The starting design is a 118-residue nanobody against a nucleoside 2-deoxyribosyltransferase from Alphaproteobacteria. All structures and binding outcomes here come from prediction, and nothing has been measured.

Target sequence: MTANKPPARTLMMLDQEAFQNAATAAGLQFKVFLAGPYIESTGKKPGRGAKNKAKRLRYALYHRLSDFGWVVTMGEYKNLINAANPLLGARNNAASAELLHAKHSTDAIVMLPSSPGSFLELGAFSLHADVCLKMLIIIDKKHEADDPNYLNTGPIPAAQKKGAKVAFIDYDDHDQCWAIVEEFVIDQGHRVAENKLLAP

Starting nanobody: QVQLVESGGGLVRPGGSLRLSCAASGSISGFSVSGWYRQAPGKQRELVARINRYGLIEYADSVKGRFTISRDNAKNAVYLQMNSLKPEDTAVYYCNAIKPEFKVESYWGQGTQVTVSS

Predicted structure:
């Protein structure tokens, strides 16, 4: 509340370059959990086949988010399990460690549910309002026309009710996917900066 | 229910200029992201330019320095100024807008033809 802190409304009115410079000067580092199908390397583009569609998107978003200045975590569960052991003990496993990470170690979540593991992650995350409020779920466009099933009667409605954003976009349209992700993480960055600047 | 209406396309000589306009009609205003894509015969649709509500702009490499996107939020309209046009710019140009509601939705116009030919 002092004149030394920029008002939260002023940060929201800055262009993105000015916002990023002010956030850096304030010592803020934004973290995003990019959940989706496993990719072997952030240095090698997944193959062009249909089976790798979601992996290609996750790879592309990793690099776009990193170039945008966000710290990107991708759920390398061994590292997450190690970090979670002091809190979770015998209940620690890949799913519980990821949830702990999502709740307490991220400013935003971008989820690409496209595999059995990523659908399980979505199910777990959809139960927690504090996770849903910072979550963007991108579902491959081909699933928008599906009959009511898991998506319509399970975690998607539950997550949306708790504040998650949902987009149905062709996973091969990287330009549209990034357009949505870019604006989403800017929104989350503004929220985080505002909360930090207004905290006692 | 939301319609995007493009205008400004046409035939122009190489080196010429055109200005495309896209306006939203219907019950919804205030898009978060808007922009232009183009598709030449036999090619995939590609991004030309987009602008989000924070003013961040992305151009395709092939049009940087020649094309300028701008937006008028009061009119809920987006514009593409195309200068130094080349035959390679010949395509149908589509307006695209994304509405950032509870379910994120993407809208497309019907397209406007741009032809660059001597």
């Amino acid at each position: 509340m002092t004149a030394n802190k920029p008002p939260a409304r002023t940060l929201m009115m800055l262009d993105q370059e000015a916002f990023q410079n002010a956030a850096t000067a304030a010592g803020l580092q934004f973290k995003v959990f990019l959940a989706g199908p496993y990719i072997e390397s952030t240095g090698k583009k997944p193959g062009r086949g249909a089976k790798n569609k979601a992996k290609r998107l996750r790879y592309a978003l990793y690099h776009r988010l990193s170039d945008f200045g966000w710290v990107v975590t991708m759920g390398e569960y061994k590292n997450l399990i190690n970090a979670a052991n002091p809190l979770l003990g015998a209940r620690n496993n890949a799913a519980s460690a990821e949830l702990l990470h999502a709740k307490h170690s991220t400013d935003a979540i971008v989820m690409l549910p496209s595999s059995p593991g990523s659908f399980l992650e979505l199910g777990a995350f959809s139960l927690h309002a504090d996770v849903c409020l910072k979550m963007l779920i991108i579902i491959d466009k081909k699933h928008e026309a599906d009959d009511p099933n898991y998506l319509n009667t399970g975690p998607i409605p539950a997550a949306q009710k708790k504040g998650a954003k949902v987009a149905f976009i062709d996973y091969d349209d990287h330009d549209q996917c990034w357009a949505i992700v870019e604006e989403f993480v800017i929104d989350q960055g503004h929220r985080v900066a505002e909360n930090k600047l207004l905290a006692p | 229910q939301v319609q995007l209406v493009e205008s400004g396309g046409g035939l122009v000589r190489p080196g010429g200029s055109l200005r495309l306009s896209c306006a939203a009609s219907g019950s919804i205003s205030g898009f978060s992201v808007s922009g232009w894509y183009r598709q030449a015969p036999g090619k995939q649709r590609e991004l030309v330019a987009r602008i989000n509500r924070y003013g961040l702009i992305e151009y395709a490499d092939s049009v940087k320095g020649r094309f300028t996107i701008s937006r008028d939020n009061a009119k809920n309209a987006v514009y593409l100024q195309m200068n130094s046009l080349k035959p390679e710019d010949t395509a149908v140009y589509y307006c695209n807008a994304i509405k950032p509601e509870f379910k994120v939705e993407s809208y497309w116009g019907q397209g406007t033809q741009v032809t660059v030919s001597s």

Residues are numbered sequentially along each chain, without an antibody numbering scheme. The nanobody sits mainly on an acid-rich target helix running from Asp175 to His190. In CDR2, Arg50 and Asn52 engage target Glu182, Arg53 pairs with target Glu183 and Asp187, and Tyr54 lies along the end of the helix. CDR3 reaches a neighbouring strand, where binder Val104 forms a backbone hydrogen bond with target Val166. Each design is compared with the parent sequence, meaning the best one so far.

The first design combines R53N and Y54L, and the predicted effect is strongly negative. Binder Asn53 only grazes target Glu183, giving up arginine's salt bridges to Glu183 and Asp187. Binder Tyr54 packs against target Glu183, Ile186, Asp187 and His190 and hydrogen-bonds to Asp187, whereas leucine retains only Ile186. Either substitution could account for the loss.

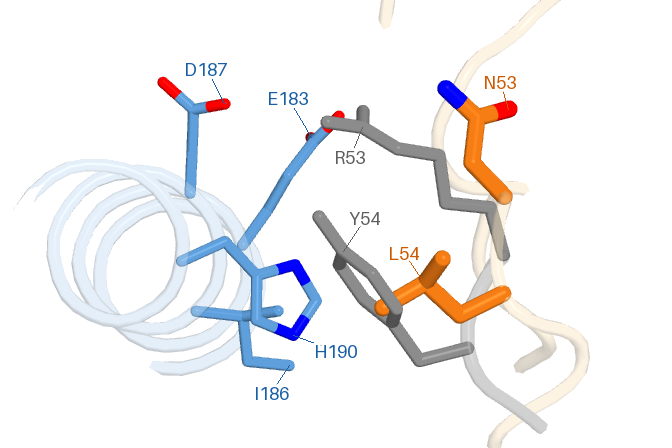
R53N and Y54L beside target Glu183, Ile186, Asp187 and His190, with old side chains in gray, new ones in orange and target residues in blue. Here and below, any dashes link polar atoms that lie close in one sampled model; the discussion ignores those that don't recur across predictions.

R50V, R53W and E58D together have a large negative predicted effect. The nanobody cannot be placed reliably, so there are no new contacts to read. The substitutions remove both arginines facing the acidic helix and shorten binder Glu58, which pairs with target Arg64. Lost charge pairing is a plausible but untested cause.

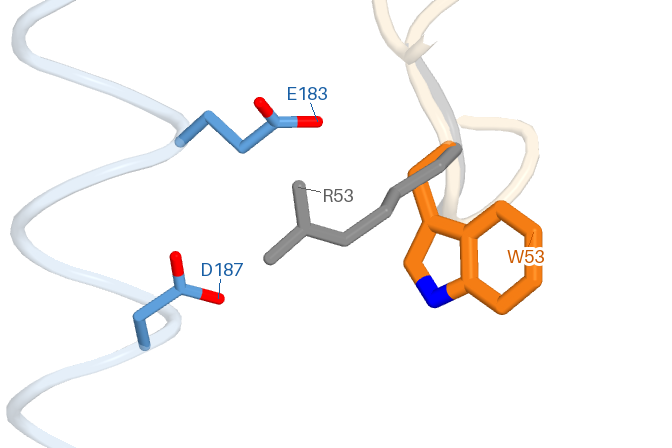
R53W near target Glu183 and Asp187, with the variant laid onto the earlier design's pose.

For K103I, in CDR3, the predicted effect is negative. Binder Lys103 forms a salt bridge with target Glu144 and rests against Phe168, while isoleucine only brushes target Gln160 and Val166. The site appears to suit a long side chain with a charged tip, which a short, branched hydrocarbon cannot replace.

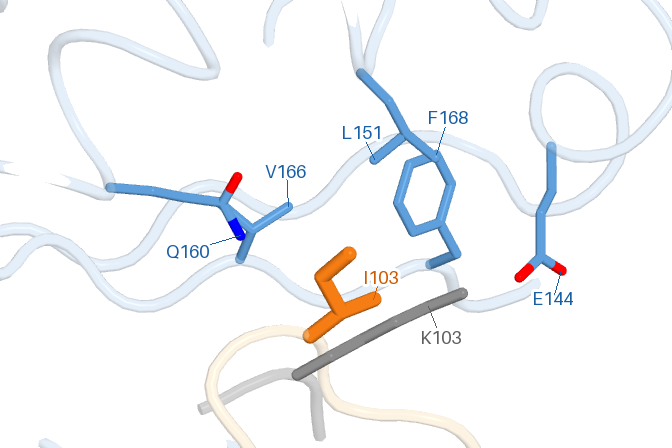
K103I among target Glu144, Gln160, Val166 and Phe168.

A design with S32N, L56E and F102Q has a neutral predicted effect. Binder Asn32 keeps serine's hydrogen bond to target Glu183. Binder Glu56 still touches target Gln16 but leaves Phe68 and approaches the like-charged Glu182. Binder Gln102 trades phenylalanine's packing on target Gln160 for hydrogen bonds to the backbone of Gln160 and Val166, while binder Tyr37 and Arg53 lose some contact. Gains and losses may cancel, and the parent sequence stays.

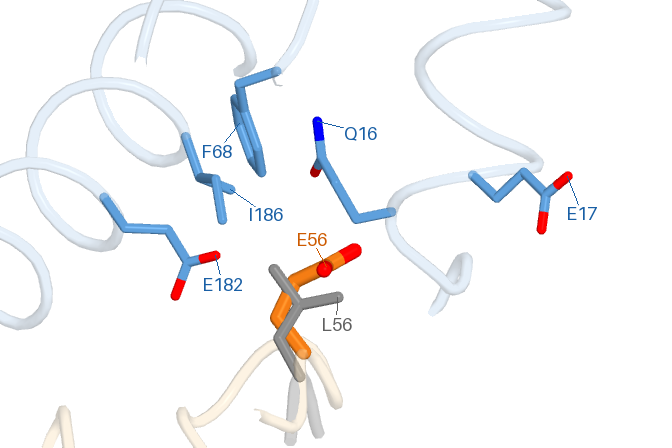
L56E near target Gln16, Phe68 and Glu182.

With Y54I and N96D, the predicted effect is sharply negative. Like leucine, binder Ile54 reaches only target Ile186, suggesting that an aliphatic side chain cannot stand in for tyrosine's broad ring and hydroxyl. However, CDR3 Asp96 also loses asparagine's hydrogen bond to target Gln176, so position 54 may not be solely responsible.

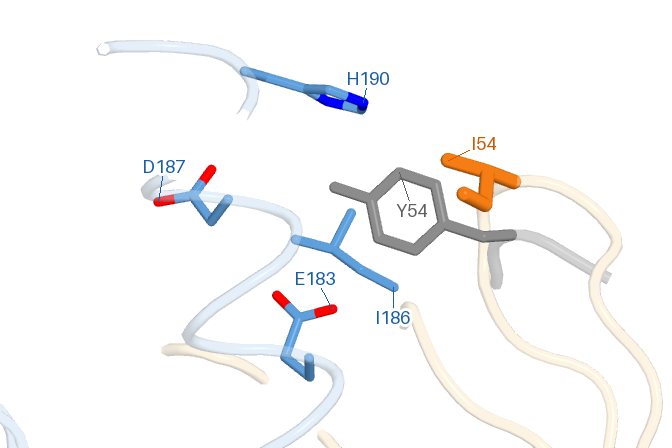
Y54I beside target Glu183, Ile186, Asp187 and His190.

Pairing S32Y with V33R in CDR1 gives a strongly negative predicted effect. In the parent sequence, Ser32 hydrogen-bonds to target Glu183 and Val33 sits against target Ala179. The variant has no dependable binding mode, perhaps because much larger side chains crowd the helix.

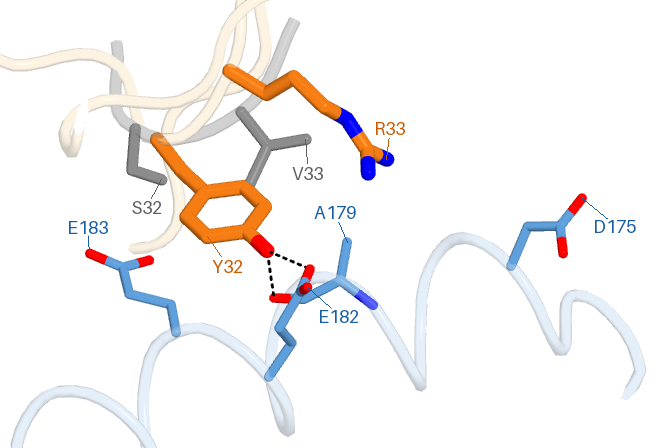
S32Y and V33R near target Asp175, Ala179, Glu182 and Glu183.

The predicted effect of N52Y is large and negative. Binder Asn52 hydrogen-bonds to target Glu182, and with tyrosine there the model finds no convincing placement for the nanobody. This substitution acts alone, so the likely inference is that a bulky ring does not fit where the compact amide sits.

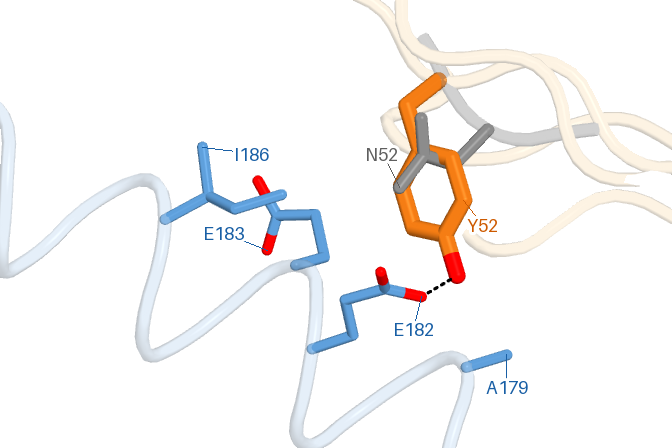
N52Y near target Ala179, Glu182, Glu183 and Ile186.

V33I has a positive predicted effect. Binder Val33 touches only target Ala179, and isoleucine's extra carbon extends the contact to Ile180 and Glu183. Binder Arg50 also exchanges its salt bridge to target Glu182 for a hydrogen bond to the Asp175 backbone. The gain could come from the packing or from this local rearrangement. This design becomes the parent sequence.

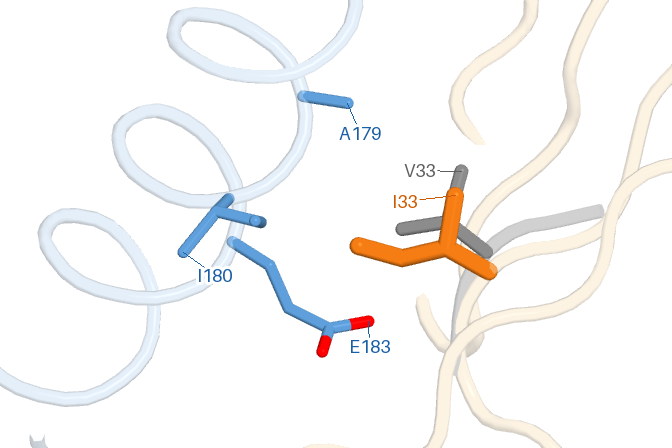
V33I against target Ala179, Ile180 and Glu183.

When R50Y is combined with E58D, the predicted effect is strongly negative. Binder Tyr50 stays on target Ala179 and hydrogen-bonds to Glu182, but lacks arginine's charge and its bond to the Asp175 backbone. Binder Asp58, shorter than glutamate, loses the salt bridge to target Arg64. CDR3 contacts with target Lys165, Gln176 and Ile180 also disappear, suggesting that the disturbance spreads beyond CDR2.

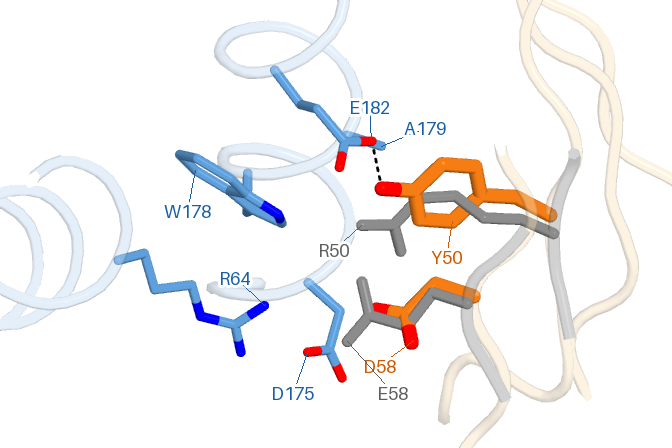
R50Y and E58D near target Arg64, Asp175, Ala179 and Glu182.

For the design carrying F31N, F102S and V104I, the predicted effect is positive. Binder position 31 makes no lasting target contact with either residue. Binder Ser102 gives up phenylalanine's packing on target Gly163 and hydrogen-bonds to Gln160. Binder Ile104 packs on target Lys165 and Ile180, where valine meets Val166, Ala167 and Ile180. Both CDR3 positions keep their backbone bonds to target Val166.

Elsewhere, binder Tyr37 gains a hydrogen bond to target Gln176, and binder Arg50 and Asn52 re-engage Glu182, while CDR1 loses contacts with the helix. No single substitution can be credited, and all three enter the parent sequence.

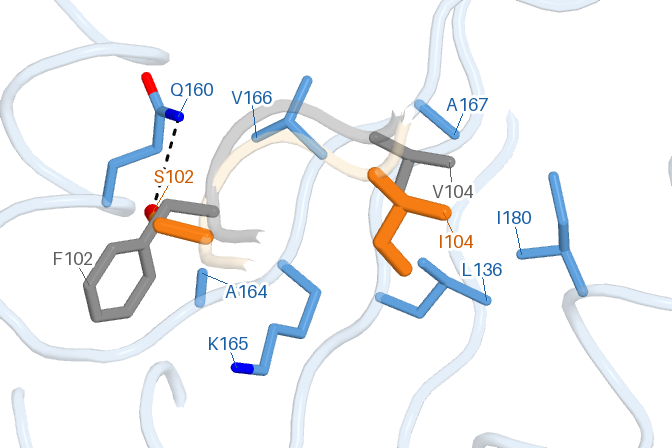
V104I and F102S beside target Gln160, Lys165, Val166, Ala167 and Ile180.

L56I with E101R is predicted to make no real difference. Binder Ile56 keeps leucine's packing on target Gln16 and Phe68 and adds Glu182. Binder position 101 only skims target Lys165 with either charge, which may be why the reversal matters little. Neither substitution is kept.

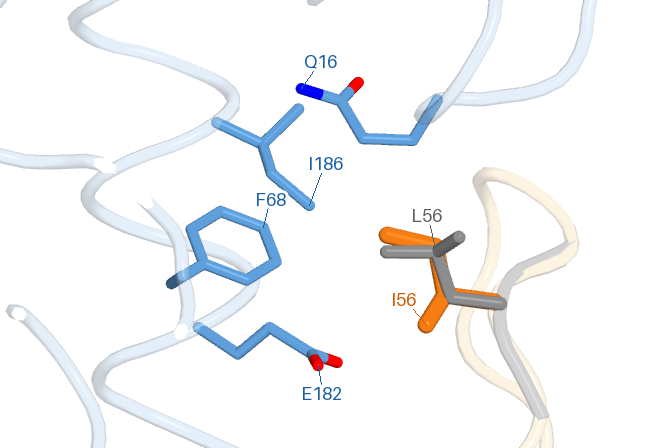
L56I near target Gln16, Phe68 and Glu182.

R50H and R53Y bring a large negative predicted effect, and the model settles on no trustworthy complex. The parent's arginines form salt bridges with target Glu182, Glu183 and Asp187. Mostly uncharged rings cannot reproduce these and may also fit poorly, but the two substitutions cannot be separated.

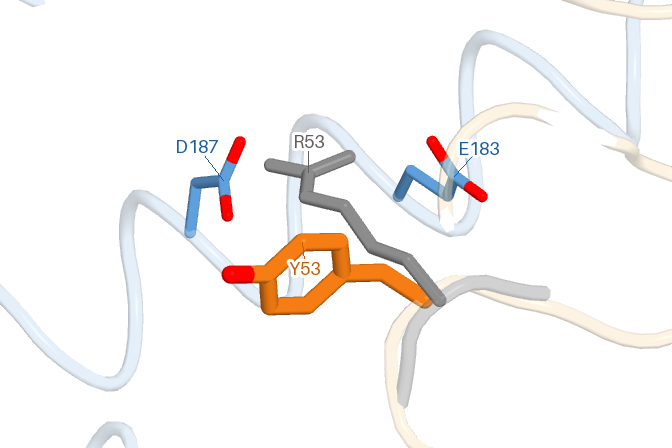
R53Y near target Glu183 and Asp187, with the variant superposed on the earlier design's pose.

The predicted effect of R53S with P100F is positive. Binder Ser53 gives up arginine's salt bridges but hydrogen-bonds to target Glu183 through both side chain and backbone. In CDR3, Pro100 has no stable target contact, whereas phenylalanine packs on target Lys165, Ile180, Glu183 and Phe184, spanning strand and helix. Binder Ile33 regains its packing, and Arg50 and Asn52 release target Glu182.

Filling that largely hydrophobic patch is a plausible source of the gain, though no design tests it alone. A positive charge at binder position 53 is evidently dispensable in this setting. Both substitutions carry forward.

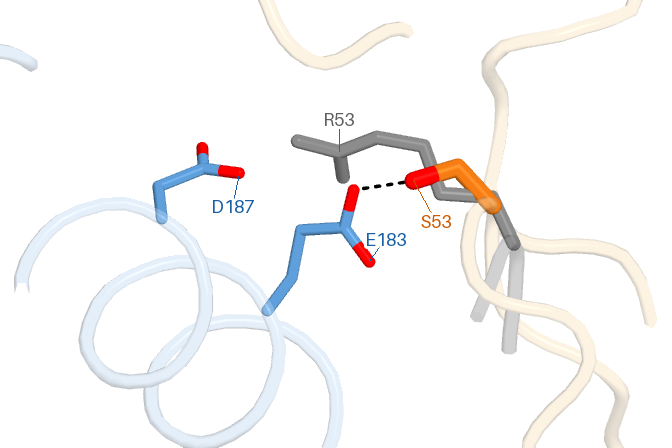
R53S beside target Glu183 and Asp187.

I33A is neutral in its predicted effect. Alanine loses isoleucine's packing on target Ala179 and Glu183, and binder Phe100 loses part of its contact, while binder Asn52 regains its bond to target Glu182. Packing from position 33 thus seems optional in this parent sequence, which is retained.

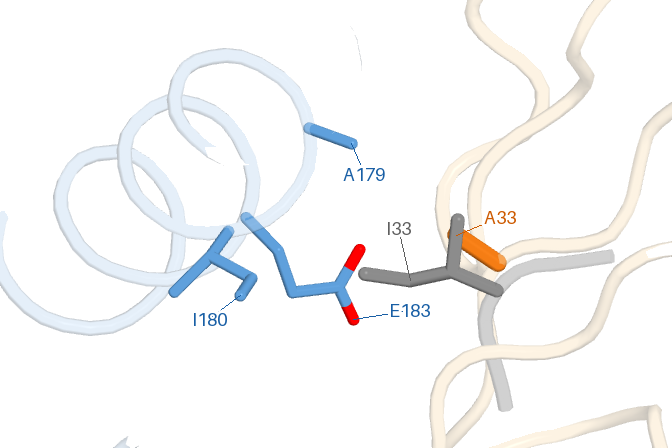
I33A near target Ala179, Ile180 and Glu183.

With S53K, the prediction is essentially unchanged. Binder Lys53 replaces serine's hydrogen bonds to target Glu183 with packing and a salt bridge to Asp187, while binder Tyr54 and Leu56 each lose some packing. Restoring the charge brings no net benefit, so serine stays.

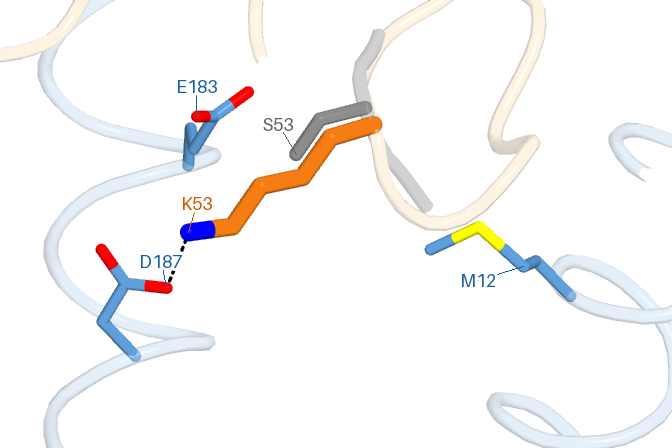
S53K near target Glu183 and Asp187.

S102Q has no appreciable predicted effect. Binder Gln102 keeps serine's backbone bond to target Val166 and adds contact with Gly163, while binder Lys103 slips off target Phe168. The main chain probably does most of the work at this position, and the substitution is not adopted.

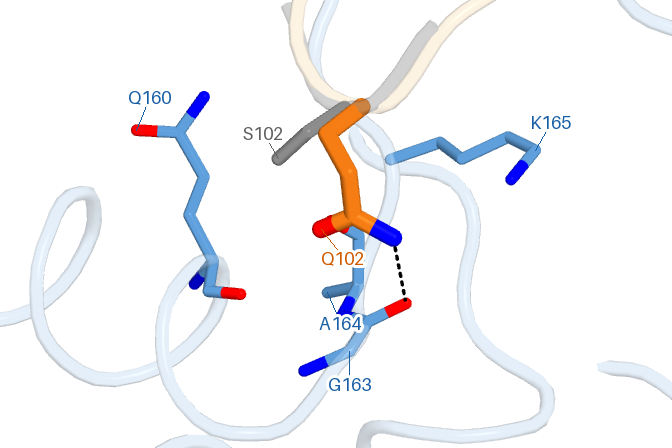
S102Q beside target Gln160, Gly163 and Lys165.

For I33L, the predicted effect is neutral. Binder Leu33 covers target Ala179 and Glu183 just as isoleucine does, and binder Asn52 recovers its bond to target Glu182. The branching of this side chain appears unimportant, and isoleucine remains.

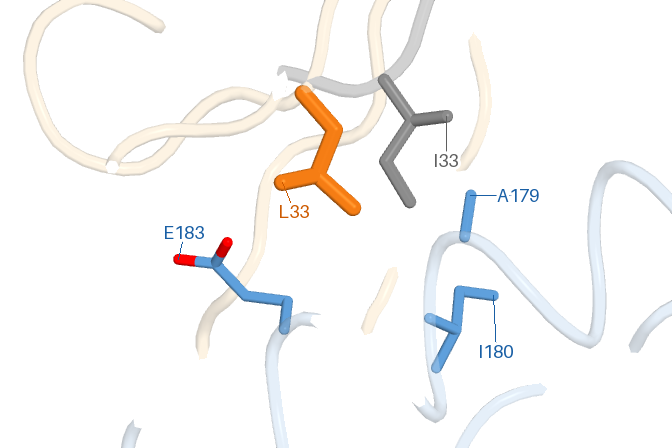
I33L against target Ala179, Ile180 and Glu183.

The best design overall carries F31N, V33I, R53S, P100F, F102S and V104I. It is predicted to be far better than the start, and its interface is modelled with confidence.

Final sequence: QVQLVESGGGLVRPGGSLRLSCAASGSISGNSISGWYRQAPGKQRELVARINSYGLIEYADSVKGRFTISRDNAKNAVYLQMNSLKPEDTAVYYCNAIKFESKIESYWGQGTQVTVSS

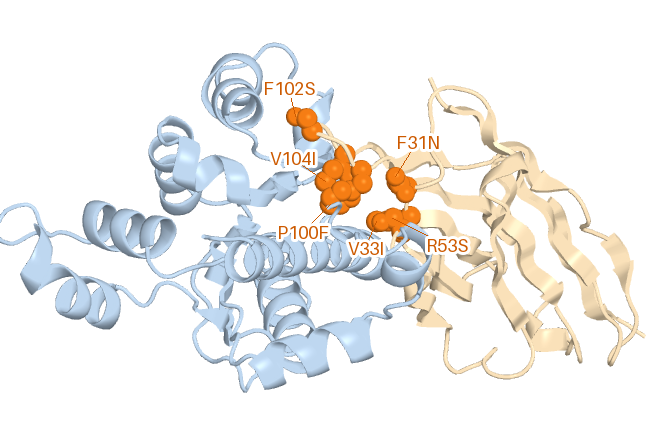
The whole final complex, with the target in pale blue, the binder in pale orange and side chains that differ from the start as orange spheres.

The predictions favor a binder that covers both the acidic helix and the neighbouring strand. On the helix side, they favor binder Tyr54 lying over target Ile186 and bonding to Asp187, a compact Asn52, Arg50 near target Asp175 and Ala179, and Glu58 reaching target Arg64. The evidence for positions 50, 54 and 58 comes only from combined substitutions. On the strand side, they favor binder Lys103 paired with target Glu144, backbone bonds from binder positions 102 and 104 to target Val166, and hydrophobic Phe100 and Ile104 around target Ile180.

Binder position 33 accepts alanine, leucine or isoleucine, position 53 accepts serine or lysine, and positions 56, 101 and 102 seem permissive. The predictions argue against tyrosine at 52 and isoleucine at 103. Less directly, they also disfavor bulky residues at 32 and 33 together, aromatic rings at 53, aliphatic replacements for Tyr54, and removing Arg50 or shortening Glu58.